Q: How can a nanobody grip a site where nonpolar side chains lie among lysines and arginines, whose charges are costly to bury? The target is the UPF0102 protein GX616_18640 from Planctomycetota, possibly just one domain of it.

Target sequence: MDDRARLGRAGEKESERFLRRQGHKIVCRNYRCPAGEIDLVSLDGKTIVFTEVKTRSDSERANPEDAVNPTKRRRLVASAKCFIQKTRSQGRAYRFDILALTVNAEGGLDVEHFKSAFSCRY

Starting nanobody: QVQLVESGGGLVQAGGSLRLSCAASGFTFPIFKAAWYRQAPGKEREWVAAIIIVDGALKYADSVKGRFTISRDNAKNTVYLQMNSLKPEDTAVYYCYVLSDGDYWGQGTQVTVSA

A model of the two together, with the target as the first chain:
């Protein structure tokens, strides 16, 4: 059985629900551009939030930056720039978050939210 | 000053058509999403249709799929809802909604569909 495929669809749905409970307004899912893709784009007040959704391994380190390699970070930053340009949002604050999903003993999803999980050099 | 102005509502016989318009003005922040909601007397406000501005994706409630079409005129900063094959169950006040730096709502326009 394929836990990653089940987690993928369930993870998207639960991630949106979780962010809405945190007061976010969902802008879009799976934003794609030539530079890459972004799992979730939302608004937290006036801040645009670009969120990566990750399955959390049993012994993955507590620091979310270790779960997102440098190549992935560059693609996320480039994709965020595409979004900002396309929406003409250059003057608006933004950040990068990680949602770490873990399948619990009951078969549901536990969510841990890492706000501003890594910095953007640009 | 931010304004959303709906128009195009009215009385129509079942099977008829109406086109609602929502003119948006005064926004200093980007518009990310536009939508139509409706509220019948004694019922909760319900979502009808949405357009995601960044990629143009169109979404519809199951009750209106195939009958209603949401569209946008970027030059006029106006969102439309074309409503075809109207039913008495579509009778409601229709509200324009825009997501920008917050939630923005229009005043509503009445749609009444007679049997």
């Amino acid at each position: 059985m394929d836990d990653r495929a089940r987690l993928g669809r369930a993870g998207e749905k639960e991630s949106e629900r979780f962010l809405r409970r945190q007061g976010h307004k969902i802008v879009c899912r799976n934003y794609r551009c030539p530079a890459g893709e972004i799992d979730l784009v939302s608004l937290d007040g006036k801040t645009i939030v670009f969120t990566e959704v990750k399955t959390r391994s049993d012994s993955e380190r507590a620091n979310p930056e270790d779960a997102v390699n440098p190549t992935k970070r560059r693609r996320l930053v480039a994709s965020a720039k595409c979004f900002i340009q396309k929406t003409r949002s250059q003057g608006r604050a933004y950040r990068f978050d990680i949602l770490a999903l873990t399948v619990n003993a009951e078969g549901g999803l536990d969510v841990e939210h890492f706000k501003s999980a890594f910095s953007c050099r640009y | 000053q931010v304004q959303l102005v709906e128009s195009g509502g009215g009385l129509v016989q079942a099977g008829g058509s109406l086109r609602l318009s929502c003119a948006a003005s005064g926004f200093t922040f980007p518009i990310f999403k536009a939508a139509w909601y409706r509220q019948a007397p004694g019922k909760e406000r319900e979502w009808v249709a949405a357009i995601i501005i960044v990629d143009g994706a169109l979404k519809y409630a199951d009750s209106v799929k195939g009958r209603f079409t949401i569209s946008r005129d970027n030059a006029k900063n106006t969102v439309y809802l074309q409503m075809n094959s109207l039913k008495p169950e579509d009778t409601a006040v229709y509200y324009c909604y825009v997501l920008s730096d917050g939630d923005y709502w229009g005043q509503g326009t009445q749609v009444t569909v007679s049997a």

A: It has to cover the nonpolar surface while leaving the charges paired or in water. Every structure and outcome here is a prediction, and none rests on a binding measurement. Numbering runs sequentially along each chain, without an antibody scheme, and all substitutions are in the binder. Each round is compared with the incumbent, the best design so far.

Q: The first round combines Ile52Leu and Val54Pro in CDR2 with Gly102Asp in CDR3. Ile52 grazes target Val27 and Cys28, Val54 rests on target Tyr31, Phe83, Lys86 and Thr87, and Gly102 has no steady partner. What happens?

A: The design ranks higher, and all three carry forward. Leu52 makes no lasting contact, Pro54 keeps valine's partners except Lys86, and Asp102 forms a salt bridge with target Lys25. The binder's Thr28 backbone also gains a hydrogen bond to target Arg92, while its Phe29 and Asp101 reach target Lys46. Charge pairing or a stiffer loop may help, but this round cannot apportion credit.

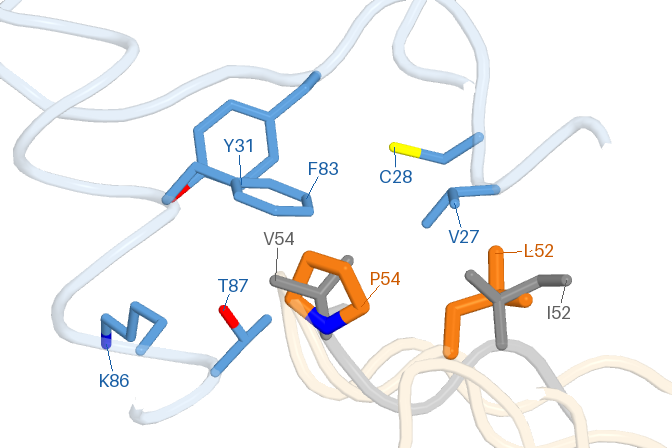
Val54Pro and Ile52Leu near target Val27, Cys28, Tyr31 and Phe83, with old side chains gray, new ones orange and target residues blue. Dashes in these pictures mark polar contacts in a single prediction; the text counts only contacts that most of the models share.

Q: What about Leu99Ser in CDR3, where leucine lies against target Lys25, Val27 and Leu43?

A: It ranks higher and becomes the incumbent. Ser99 hydrogen-bonds to Lys25, and binder Phe29 gains target Leu43. The Asp102 salt bridge goes, as do the contacts of binder Phe32 with target Ile48 and binder Asp101 with target Lys46. A small polar partner seems to suit the lysine well enough to outweigh those losses.

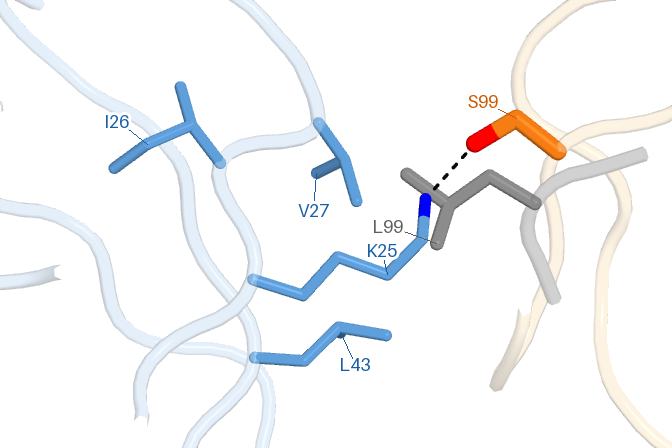
Leu99Ser with target Lys25, Ile26, Val27 and Leu43.

Q: Pro54 now nestles against target Cys28, Tyr31, Phe83 and Thr87. How does the reversal, Pro54Val, fare?

A: Far lower. Valine misses Cys28, and binder Pro30 loses target Arg92. This isolates proline's value in the current design, perhaps because its ring both fits the patch and restrains the loop.

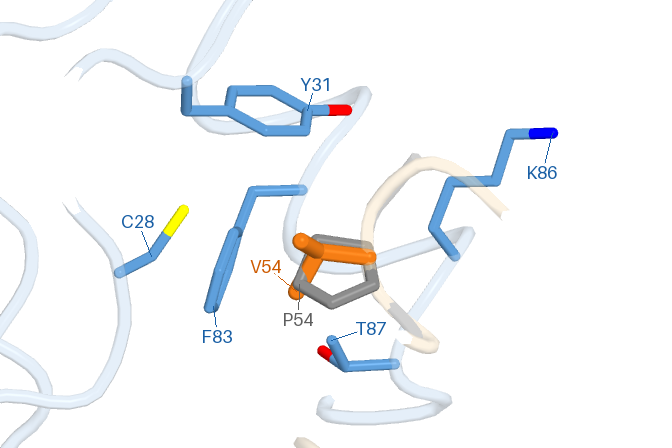
Pro54Val with target Cys28, Tyr31, Phe83, Lys86 and Thr87.

Q: And Tyr97Asp, at the base of CDR3, where tyrosine only brushes target Lys25?

A: The variant ranks much lower, with no reliable binding arrangement predicted. An acid near lysine can be attractive, but the aromatic ring may be needed to support the binder's own structure.

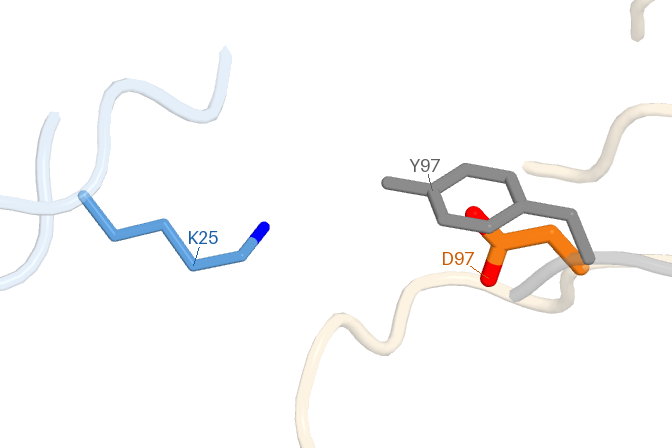
Tyr97Asp laid onto the earlier design's pose, with target Lys25.

Q: Ile53 in CDR2 lightly touches target Lys86 and Thr87. What does Ile53Thr do?

A: It drops the design far down the ranking, although threonine settles against Thr87. The contacts do not explain this. Threonine keeps the branch next to the backbone but is smaller and polar, so nonpolar bulk may matter.

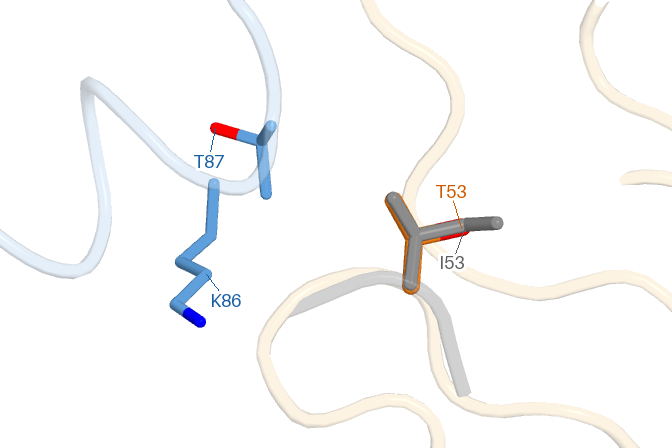
Ile53Thr with target Lys86 and Thr87.

Q: Ser99 hydrogen-bonds to target Lys25. What comes of Ser99Thr?

A: A much lower rank. Threonine has a hydroxyl too, yet only skims the lysine. Its extra methyl may hinder the bonding geometry, which fits serine also outranking the bulkier leucine.

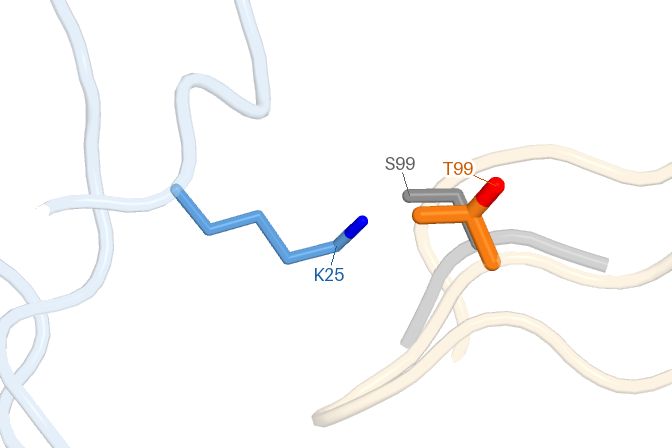
Ser99Thr with target Lys25.

Q: Back at Ile53, on the fringe of target Lys86 and Thr87, how does Ile53Tyr compare?

A: It ranks far lower, and its placement on the target is uncertain. A large ring may not fit the space isoleucine fills.

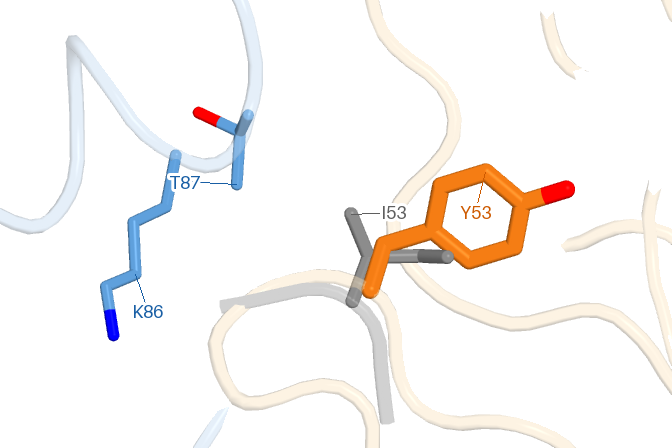
Ile53Tyr with target Lys86 and Thr87.

Q: And Ile53Leu, replacing that same lightly touching isoleucine with its isomer?

A: Far lower again, without a dependable pose. Nonpolar bulk alone is therefore insufficient. All three replacements suggest a need for isoleucine's particular shape and hydrophobicity together, possibly to brace CDR2.

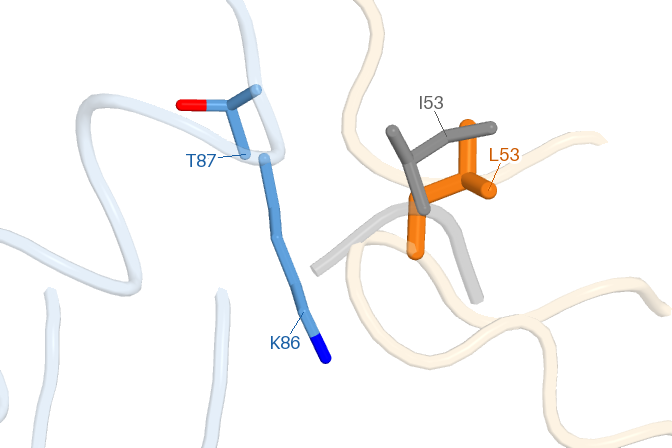
Ile53Leu with target Lys86 and Thr87.

Q: In CDR1, Ile31 just reaches target Thr87. What about Ile31Leu?

A: The design ranks lower. Leucine keeps the faint contact, but binder Pro30 loses target Arg92, so the altered branching may shift the loop.

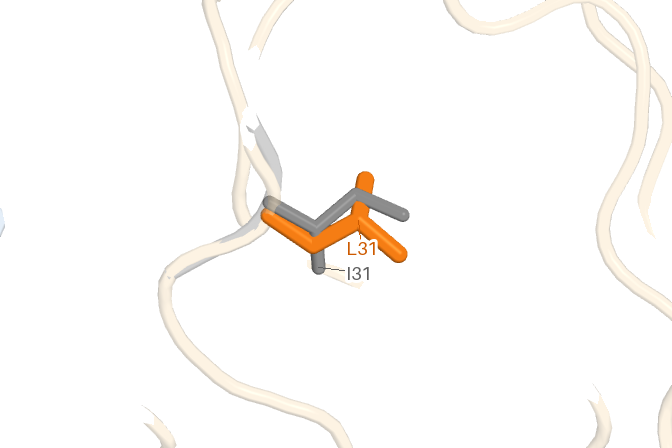
Ile31Leu, with no target residue close enough to draw.

Q: Phe32 in CDR1 spans target Val27, Leu43, Phe83 and Thr87. What follows from Phe32Pro?

A: It ranks far below the incumbent, and no convincing complex emerges. Proline probably cannot cover this largely nonpolar patch, and it also constrains the backbone.

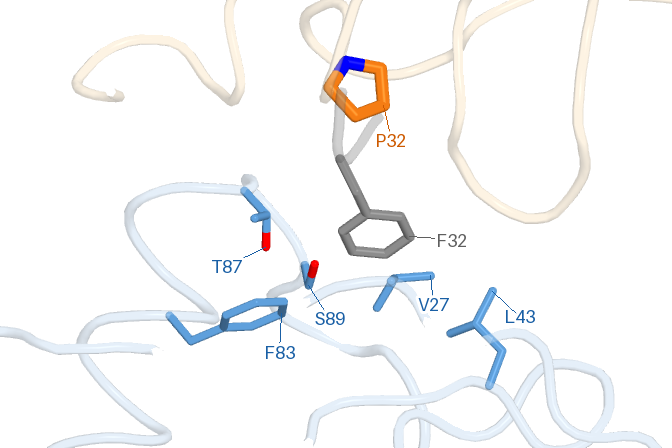
Phe32Pro laid onto the earlier design's pose, with target Val27, Leu43, Phe83 and Thr87.

Q: And Phe32Val, in place of the ring on that same patch?

A: Also much lower, with the pose unresolved. Valine lacks proline's backbone restriction, so losing the broad aromatic surface is the likelier common cause.

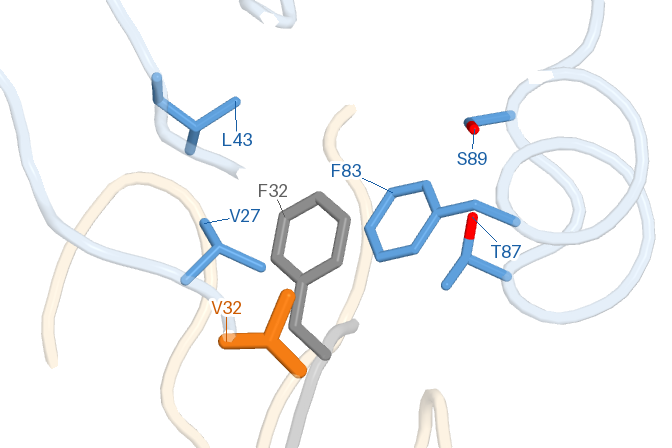
Phe32Val with target Val27, Leu43, Phe83 and Thr87.

Q: Thr28 in CDR1 has a backbone hydrogen bond to target Arg92. How does Thr28Val do?

A: It ranks lower. The bond survives, so the contacts offer no explanation. Valine has nearly the same shape, which suggests that threonine's hydroxyl helps with solvation or loop structure.

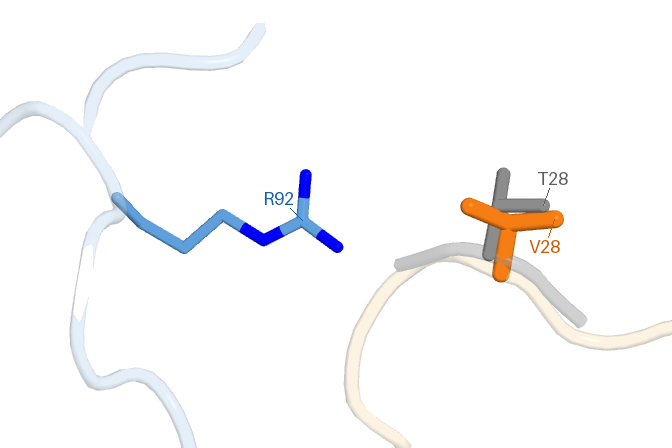
Thr28Val with target Arg92.

Q: Now Phe29Asn in CDR1 comes with Ser100Gln and Asp103Ser in CDR3. Phe29 lies on target Leu43, Lys46 and Arg92; Ser100 grazes target Lys25, Val27 and Leu43; Asp103 forms a salt bridge with Lys25. The result?

A: Together they rank far lower, leaving no trustworthy pose. Removing an aromatic contact or a charge pair could be costly, as could the longer glutamine, but their effects cannot be separated.

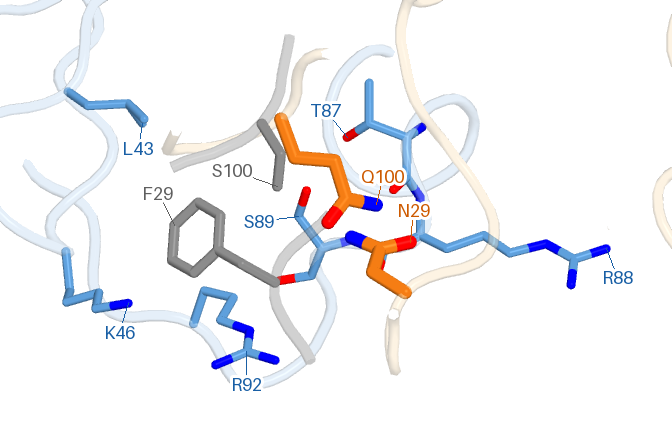
Phe29Asn and Ser100Gln laid onto the earlier design's pose, with target Leu43, Lys46 and Arg92.

Q: Gly56 in CDR2 has no stable contact with the target. What does Gly56Ser bring?

A: A higher rank, making it the new incumbent. Serine only brushes target Lys86, which explains little. It may help by making the loop less flexible.

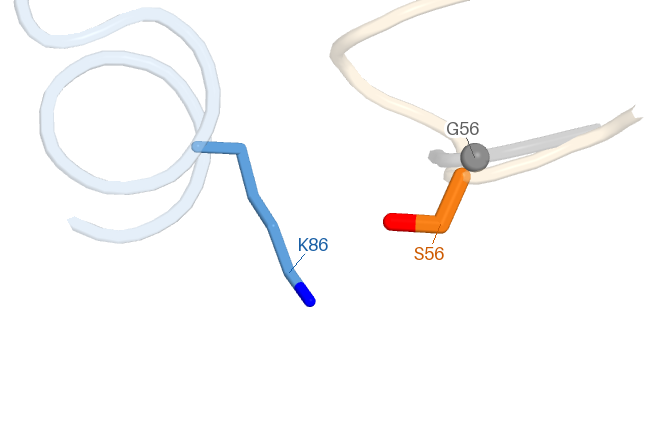
Gly56Ser with target Lys86.

Q: What about Pro30Gly, Pro54Ile and Asp102Arg together? Pro30 in CDR1 rests on target Ser89 and Arg92, Pro54 on target Cys28, Tyr31, Phe83 and Thr87, and Asp102 is in slight contact with target Lys25.

A: The combination ranks much lower and cannot be placed with confidence. Losing the prolines may loosen both loops, and arginine could repel Lys25. No single substitution can be blamed.

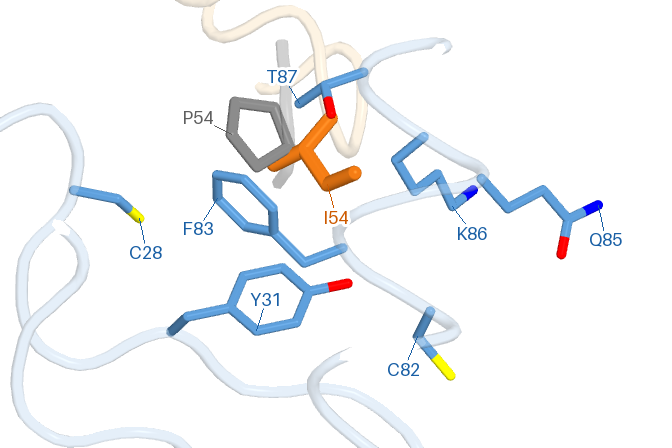
Pro54Ile laid onto the earlier design's pose, with target Cys28, Tyr31, Phe83 and Thr87.

Q: Asp55 in CDR2 skims target Tyr31 and Arg32. How does Asp55Gln compare?

A: It ranks about level, so aspartate stays. Glutamine lies against Tyr31 while binder Pro54 loses target Cys28. The gain and loss may cancel, and the negative charge seems dispensable here.

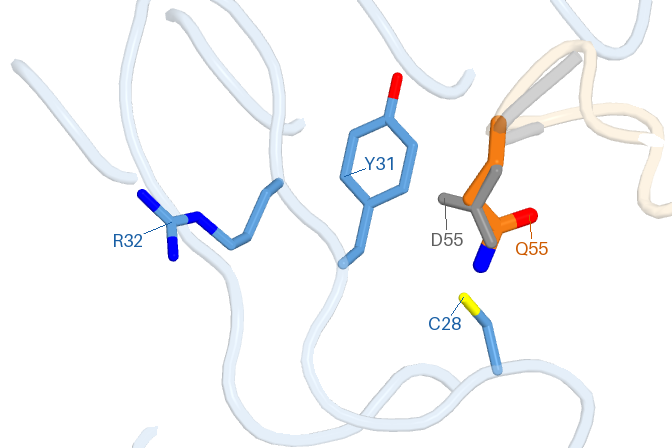
Asp55Gln with target Cys28, Tyr31 and Arg32.

Q: And Pro30Leu, where proline sits against target Ser89 and Arg92?

A: The rank falls a long way, and the binding geometry becomes uncertain. Leucine may be unable to reproduce the compact turn that proline presents to this target loop.

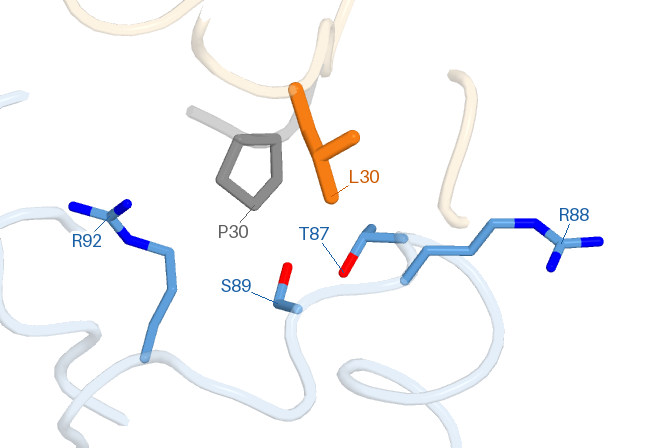
Pro30Leu with target Thr87, Arg88, Ser89 and Arg92.

Q: What happens with Ile31Lys, given isoleucine's marginal contact with target Thr87?

A: It ranks far lower, with no clear pose. Like leucine, lysine may fail to support the loop as isoleucine does, and its charge could also be unwelcome near target Lys86 and Arg88.

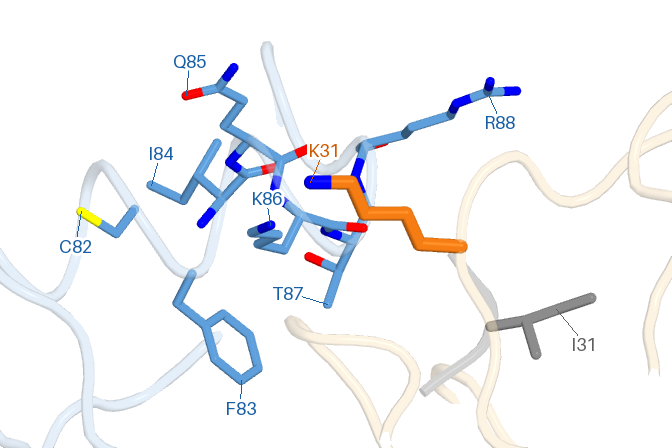
Ile31Lys laid onto the earlier design's pose, with target Phe83, Lys86, Thr87 and Arg88.

Q: Which design comes out best overall?

A: The one carrying Ile52Leu, Val54Pro, Gly56Ser, Leu99Ser and Gly102Asp. It ranks far higher than the start, and its interface is predicted with confidence.

Final nanobody: QVQLVESGGGLVQAGGSLRLSCAASGFTFPIFKAAWYRQAPGKEREWVAAILIPDSALKYADSVKGRFTISRDNAKNTVYLQMNSLKPEDTAVYYCYVSSDDDYWGQGTQVTVSA

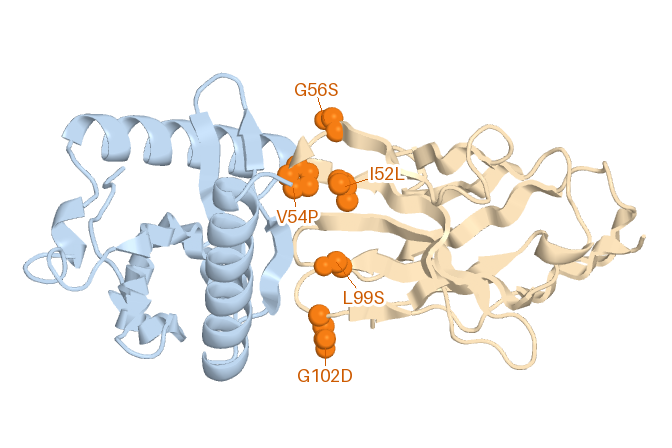
The whole final complex, with the target pale blue, the binder pale orange and side chains that differ from the start as orange spheres.

Q: What does this target want from a binder?

A: The predictions favor a nonpolar center with polar partners around it. Binder Phe32 covers target Val27, Leu43, Phe83 and Thr87, and Pro54 fits against target Cys28, Tyr31, Phe83 and Thr87. Binder Thr28, Phe29 and Pro30 gather around target Arg92, with Phe29 also reaching target Leu43 and Lys46.

At the edge, the modelled complex pairs target Lys25 with the small hydroxyl of binder Ser99 and the charge of Asp103, and target Lys46 with binder Asp101. Neither acid is tested alone. Serine is preferred to glycine at binder position 56, while position 55 accepts aspartate or glutamine.

The predictions argue against shrinking binder Phe32, replacing Pro30 or Pro54, enlarging Ser99 or removing the hydroxyl of Thr28. They also favor keeping binder Ile31, Ile53 and Tyr97: a residue that touches the target only lightly may still hold its neighbors in position.